Interviewer: What surface does this minibinder cover?

Designer: A helical patch with a hydrophobic centre and basic residues along one edge, on the Xre family antitoxin component of a Leptotrichia toxin-antitoxin system. Every structure and binding outcome here is computed, and none is measured.

Interviewer: The target sequence is: MKSNKLKAKLREYDFNYRDFSKKIKSNVSSFNNKINGKIPFNSREIAKIKKILNLTNDEVVEIFINK

The 84-residue starting binder is: SELERIRRRREELVEEFKRVKPTAFLVMPRESITQIILLEVDAYILIDEFKEREDEEGVAENLRKAEKVRDKLEALRAEAEALQ

Backbone model:
Amino acid sequence: MKSNKLKAKLREYDFNYRDFSKKIKSNVSSFNNKINGKIPFNSREIAKIKKILNLTNDEVVEIFINK
Amino acid sequence: SELERIRRRREELVEEFKRVKPTAFLVMPRESITQIILLEVDAYILIDEFKEREDEEGVAENLRKAEKVRDKLEALRAEAEALQ
Repeated sequence: MKSNKLKAKLREYDFNYRDFSKKIKSNVSSFNNKINGKIPFNSREIAKIKKILNLTNDEVVEIFINK
Repeated sequence: SELERIRRRREELVEEFKRVKPTAFLVMPRESITQIILLEVDAYILIDEFKEREDEEGVAENLRKAEKVRDKLEALRAEAEALQ
């Protein structure tokens, strides 16, 4: 997972991690590990991120699927 | 009622999608795994959109879209099992 690209998207939309983790129904501890690439986001979390950040399929592939 | 039937079917689809594990497809080509993940993402988006809709036609259309995505996922799962 390309953490810096996801973090840049969060900054673009002016989200902090605490508020964003609530929107995707992830606890803050798990979210910190996920946003830093230590554990993966699951498909339901990716779906919420895609909708909230208005990501294209290409962006989802780039951020979450490709290394 | 028709709305109650549709909402119950939505709950069934949510449970089916929760059981989908991307790691079960590790034997497939990378492009197929990518398609499976994108389809799972689309299914969850459609299911979440049901929660935002209250009109019968909107819920029914989103249910039809979600069932089409489920059918595509089932086809890819069957292909993966044939490779194992």

How do they meet?

Designer: Through the binder's second helix. Its Thr34 and Ile37 rest on target Ile65, Leu38 on target Asn57, Val60 and Val61, and Val41 on target Ile46 and Ala47. Its Tyr44 covers target Ser43, Arg44 and Ala47, and its Ile45 also meets that alanine. Binder Glu40 hydrogen-bonds to target Ser43, and binder Glu52 forms a salt bridge with target Lys51.

Interviewer: Each step changes the best design so far and is judged against it. Is binding gained or reduced with L38F, Y44A and I45W?

Designer: Greatly reduced, in the prediction. All three binder positions originally contact the target, and the variant has no reliable placement. Larger rings at 38 and 45 may crowd the interface, while alanine at 44 gives up a broad contact surface.

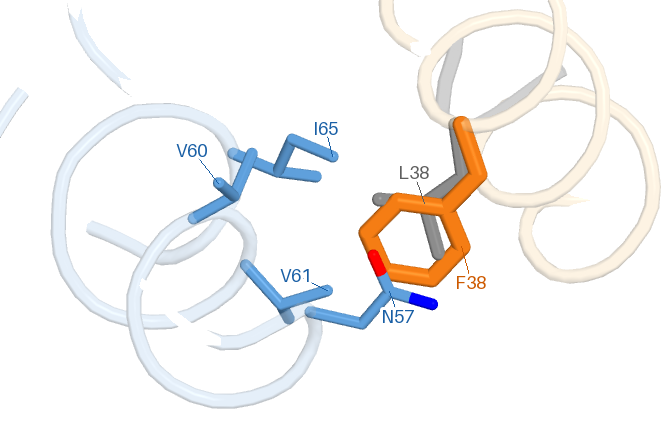
L38F laid onto the earlier pose near target Asn57, Val60 and Val61, with the old side chain gray, the new one orange and target residues blue. Throughout, dashed lines are the polar contacts of just the one model drawn; the description keeps to bonds found in a majority of the models.

Interviewer: Summarise the binding consequence of I37A, V41A and E52P.

Designer: Much weaker predicted binding, with no dependable pose. The alanines probably leave gaps over target Ile65, Ile46 and Ala47. Proline cannot keep the salt bridge to target Lys51 and may distort the helix.

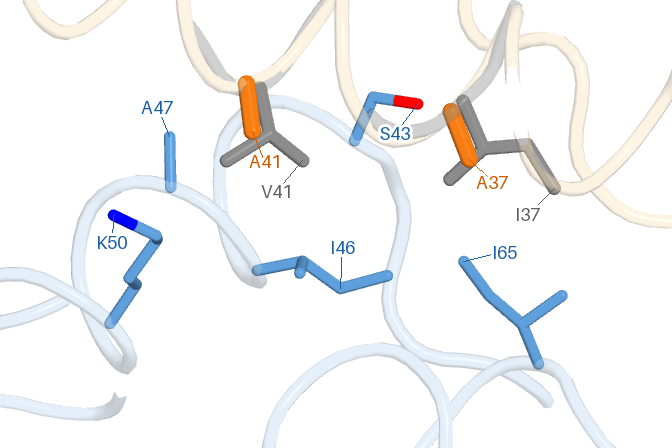
V41A and I37A with target Ile46, Ala47 and Ile65.

Interviewer: Give me a call on P22Y, L38T, Y44D and I45Q: keep, cut, or indifferent?

Designer: Cut; modelled binding worsens sharply, and the placement becomes uncertain. Binder Pro22 only grazes target Ser43, but the other three supply nonpolar packing, which more polar side chains would likely replace poorly.

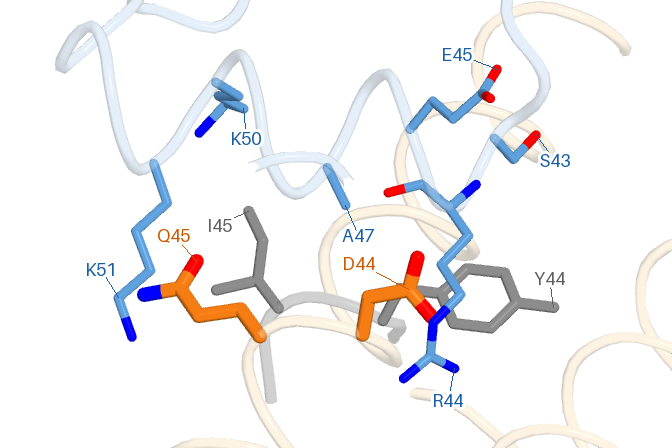
Y44D and I45Q laid onto the earlier pose near target Ser43, Arg44 and Ala47.

Interviewer: Do V14W and V41W gain or lose binding?

Designer: They are predicted to lose it, leaving no clear pose. Binder Val14 has no steady target contact, whereas Val41 sits against target Ile46 and Ala47, where tryptophan may be too bulky.

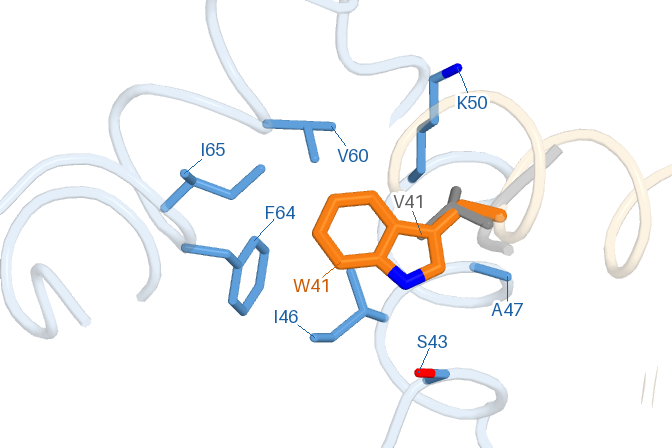
V41W with target Ile46, Ala47, Val60 and Phe64.

Interviewer: What is the consequence of I33L, Y44F, A80V and L83A?

Designer: Enhanced predicted binding, so all four carry forward. Binder Phe44 covers target Ser43, Arg44 and Ala47 just as tyrosine does, suggesting the hydroxyl is dispensable. The other three make no lasting target contact before or after. Elsewhere, binder Ala24 and Leu26 now reach target Pro40. No single change can take the credit.

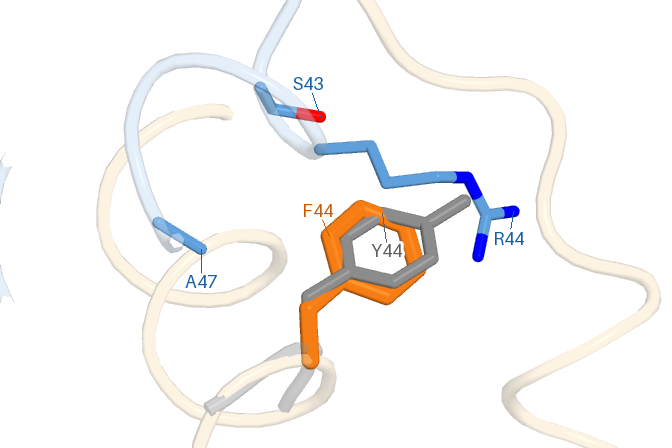
Y44F with target Ser43, Arg44 and Ala47.

Interviewer: Keep or cut K18E, P22N, T23Q and E40H?

Designer: Cut; computed binding is far worse. In the best design so far, binder Lys18 has a backbone hydrogen bond with target Arg44, Pro22 lies against target Asn42 and Arg44, and Thr23 and Glu40 hydrogen-bond to target Ser43. The variant cannot be placed reliably, perhaps because so much of this network is disturbed together.

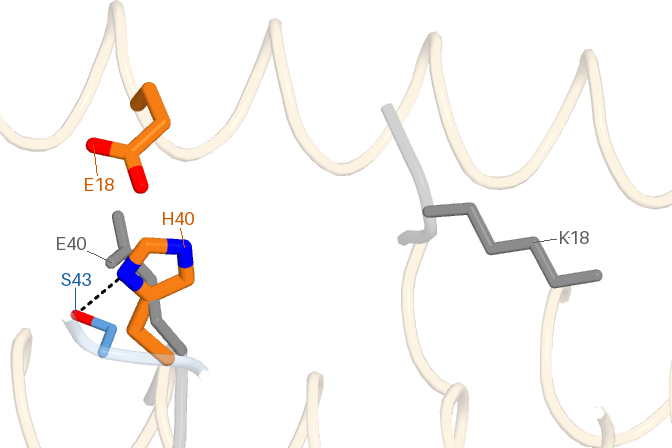
E40H and K18E with target Ser43.

Interviewer: Is binding gained or reduced with P22N, T34L, I37V and V41L?

Designer: Heavily reduced, by prediction, with the pose in doubt. Besides replacing the proline, this reshapes the binder side chains over target Ile65, Ile46 and Ala47. They are all hydrophobic afterwards, so shape may matter: leucine reaches farther than valine and branches differently.

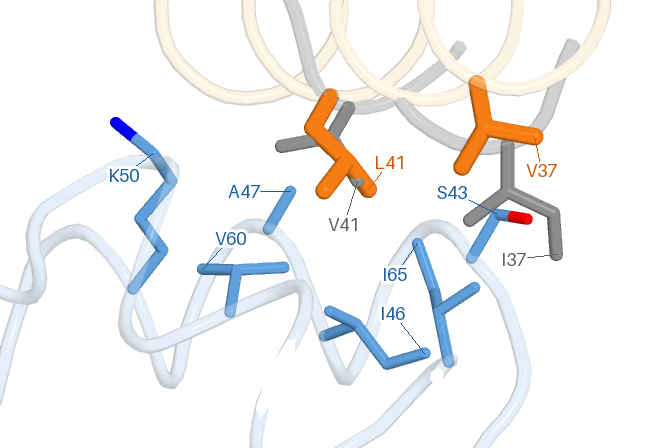
V41L and I37V with target Ile46, Ala47 and Ile65.

Interviewer: Sum up F17Q, F25Y, M28D and T34Y.

Designer: A large expected loss, and no trustworthy placement. Binder Phe17 and Met28 only brush target Arg44 and Lys67, respectively. Binder Phe25 and Thr34 both meet target Ile65, where two tyrosines could add awkward bulk and bury hydroxyls without partners.

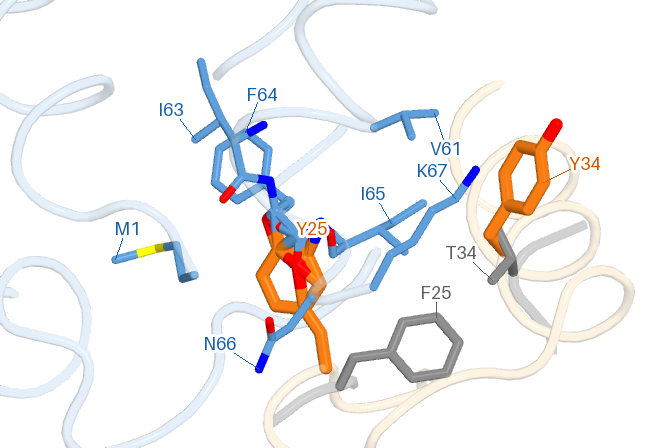
F25Y and T34Y with target Val61, Phe64, Ile65 and Lys67.

Interviewer: Your call on V41S with D48Y?

Designer: Cut; predicted binding falls steeply, and no clear pose remains. Serine puts a small polar group against target Ile46 and Ala47. Tyrosine removes the charge that binder Asp48 uses, at this stage, to pair with target Lys51. Either could be costly.

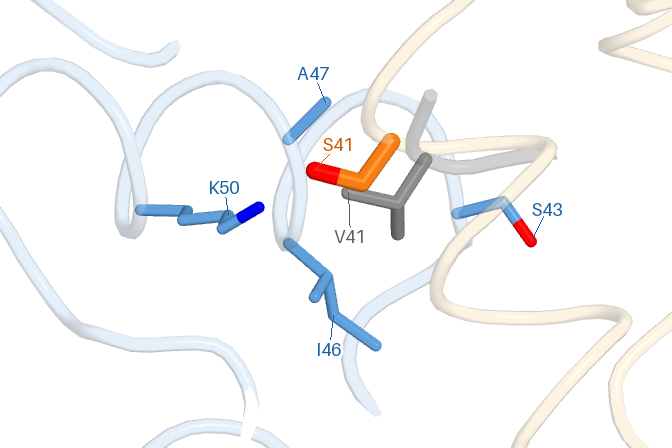
V41S with target Ser43, Ile46 and Ala47.

Interviewer: Gained or reduced with T23L and F25V?

Designer: Reduced, as modelled. Binder position 23 loses its backbone hydrogen bonding with target Ser43, and position 25 leaves target Ile65. The pose shifts, binder Pro22 and Ala24 lose contacts, and the binder's own Lys51 approaches target Arg44, where the like charges may repel.

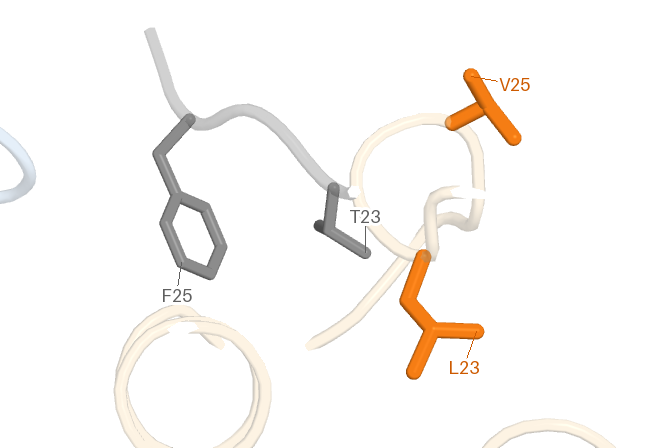
F25V and T23L, with the old binder laid onto the new pose.

Interviewer: What do K18W, P22H, T23Y and D48Q do to binding?

Designer: They greatly weaken it in the prediction. The new rings lose the contacts around target Asn42, Ser43 and Arg44, and neutral binder Gln48 only skims target Lys51. A shifted pose brings binder Thr34 to target Val61 and Leu38 to target Asn57, but binder Ala24 and Phe25 lose their packing, apparently a poor exchange.

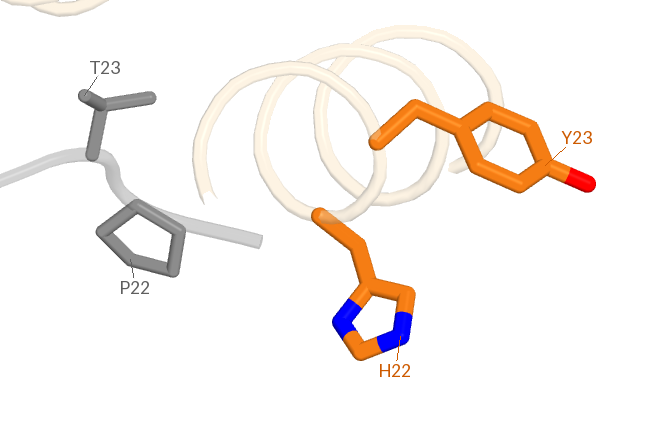
P22H and T23Y, with the old binder laid onto the new pose.

Interviewer: Keep, cut, or indifferent on T23L, F44D and E52W?

Designer: Cut; expected binding is far poorer, and the placement is unresolved. Aspartate might seem suited to target Arg44, but it cannot supply the ring's broad packing. Binder Thr23's backbone bonding is also at risk, while binder Glu52 by now has only slight contact with target Lys51.

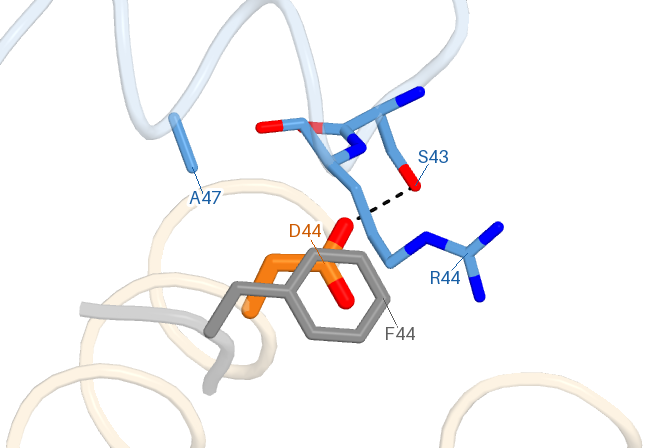
F44D with target Ser43, Arg44 and Ala47.

Interviewer: Is binding gained or reduced with F17Y and E52D?

Designer: Reduced, by prediction. Binder Tyr17 gains a backbone hydrogen bond with target Arg44, and Leu38 reaches target Asn57. However, the shorter Asp52 has no steady contact, and binder Phe25, Leu26 and Val41 lose target Ile65, Pro40 and Ser43, respectively. The lost packing seems to outweigh the new bond.

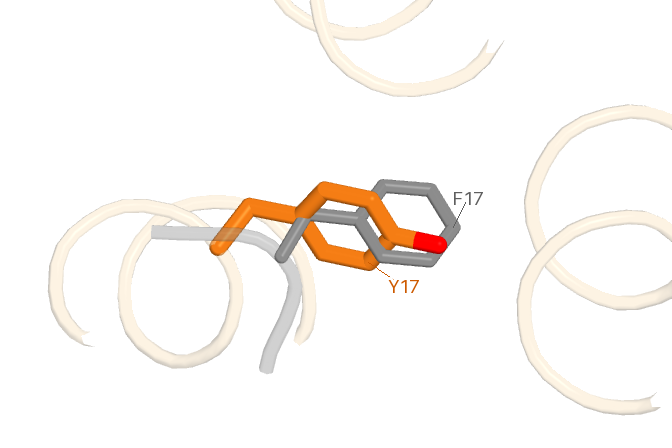
F17Y on the binder.

Interviewer: Summarise A24R, F44Y and A60E.

Designer: Weaker modelled binding. Binder Tyr44 keeps the ring's contacts, and position 60 stays out of the interface. Binder Arg24 loses alanine's contacts with target Pro40 and Asn42, while neighbouring Thr23 and Phe25 release target Ser43 and Ile65. A long, charged side chain may fit this loop poorly.

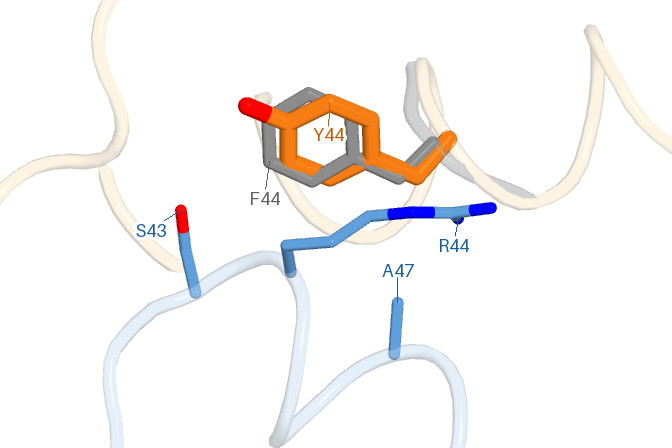
F44Y with target Ser43, Arg44 and Ala47.

Interviewer: What is the call on V14R and R30T?

Designer: Keep; predicted binding improves, and both carry forward. Neither binder position steadily touches the target before or after, so the contacts do not explain the gain.

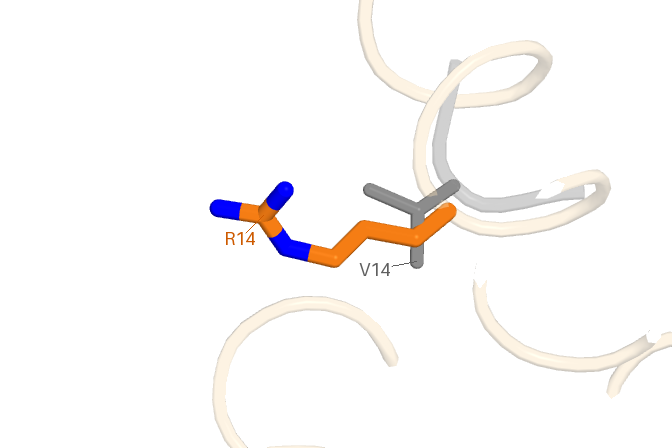
V14R on the binder.

Interviewer: Gained or reduced with P22A, L26D and S32I?

Designer: Gained, in the prediction, making this the best design so far. Binder Ala22 gives up proline's contacts with target Asn42 and Arg44, and positions 26 and 32 have no steady contact on either side of this step. The pose shifts, and binder Val20 and Thr23 lose their backbone hydrogen bonds to the target. In return, binder Leu38 settles against target Asn57 and Val60, and Asp48 pairs with target Lys48. The benefit may come from reseating the second helix.

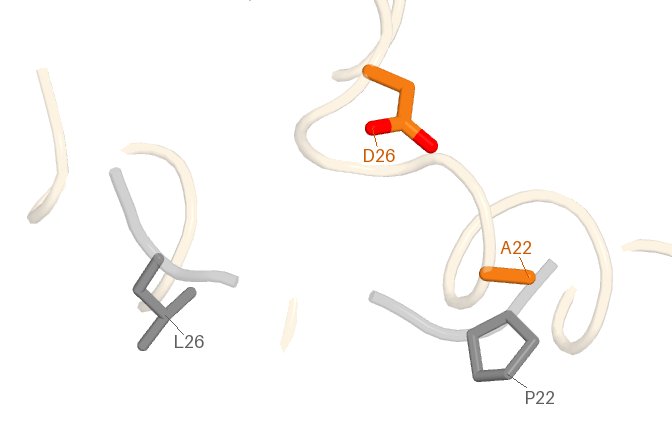
P22A and L26D, with the old binder laid onto the new pose.

Interviewer: What is the binding consequence of T30K, F44Y and K72D?

Designer: Essentially unaltered predicted binding, so these are not carried forward. Either ring at binder position 44 covers target Ser43 and Arg44, and binder positions 30 and 72 remain without steady contacts.

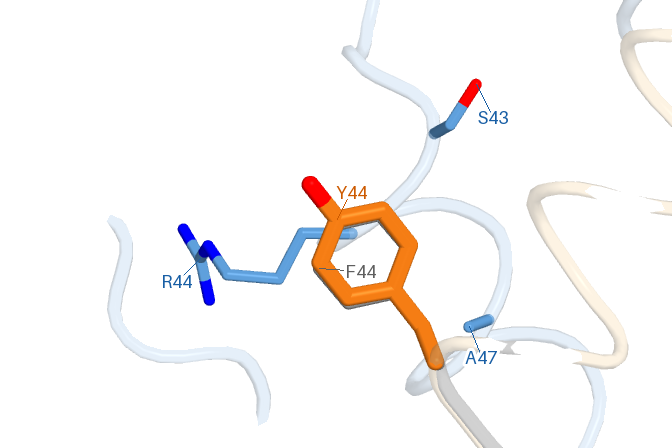
F44Y with target Ser43, Arg44 and Ala47.

Interviewer: Keep or cut T34Y, V41L and D48W?

Designer: Cut; computed binding drops sharply, with no reliable pose. The larger side chains may crowd target Ile65, Ile46 and Ala47, and tryptophan cannot form the salt bridge to target Lys48.

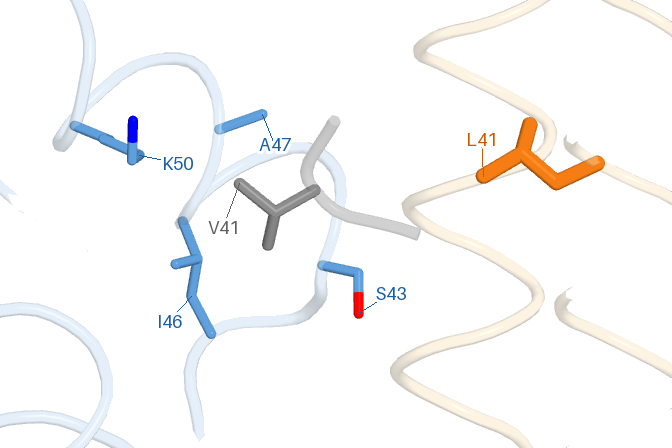
V41L laid onto the earlier pose near target Ile46, Ala47 and Lys50.

Interviewer: Is binding gained or reduced with E40G, V41M and D48W?

Designer: Much reduced, as predicted by a model whose placement is again uncertain. Glycine removes the side chain that bonds to target Ser43 and may loosen the helix. Methionine may fit valine's site poorly, and the charge facing target Lys48 disappears.

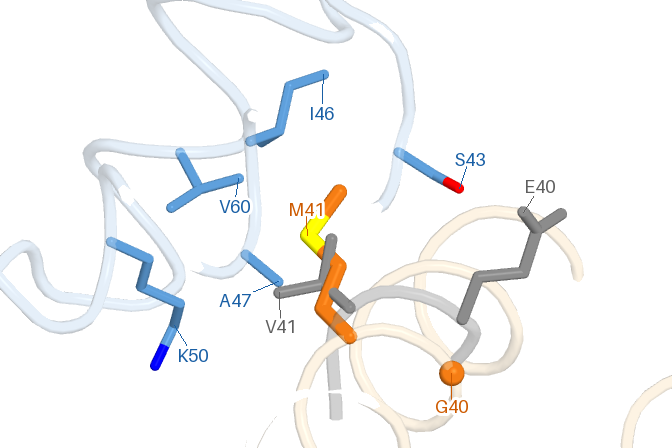
V41M and E40G with target Ser43, Ile46 and Ala47.

Interviewer: Which design is best overall?

Designer: The one carrying V14R, P22A, L26D, R30T, S32I, I33L, Y44F, A80V and L83A. Its predicted binding is far better than the start's, and its interface is modelled with confidence.

Its sequence is: SELERIRRRREELREEFKRVKATAFDVMPTEILTQIILLEVDAFILIDEFKEREDEEGVAENLRKAEKVRDKLEALRAEVEAAQ

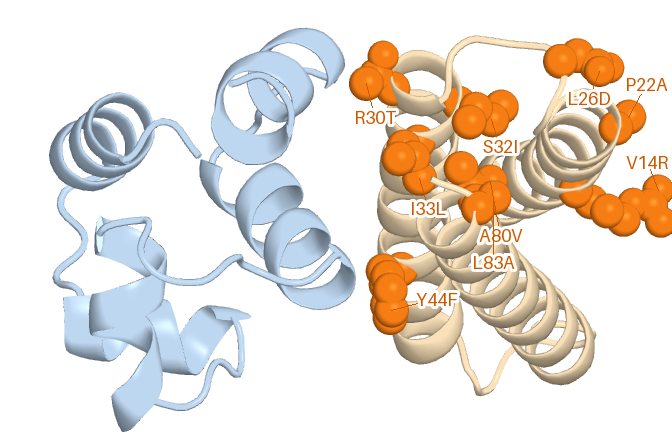
The whole final complex, with the target pale blue, the binder pale orange and side chains that differ from the start as orange spheres.

Interviewer: What does this target want from a binder?

Designer: The predictions favor a helix with a closely fitted, largely nonpolar face. Binder Thr34 and Ile37 cover target Ile65, Leu38 meets target Asn57, Val60 and Val61, Val41 sits on target Ile46 and Ala47, and Ile45 adds to the cover of that alanine. Binder position 44 suits an aromatic ring over target Ser43 and Arg44, with no clear preference between phenylalanine and tyrosine. Acidic binder residues complete the interface: Glu40 bonds to target Ser43, while Asp48 and Glu49 pair with target Lys48 and Lys51.

They disfavor variants that add bulk to this face, strip its nonpolar surface or remove those acids. Compact valine looks safest at binder position 41, since every variant replacing it fares worse, though always alongside other changes. The predicted gains come from keeping the chemistry of that face while varying positions around it.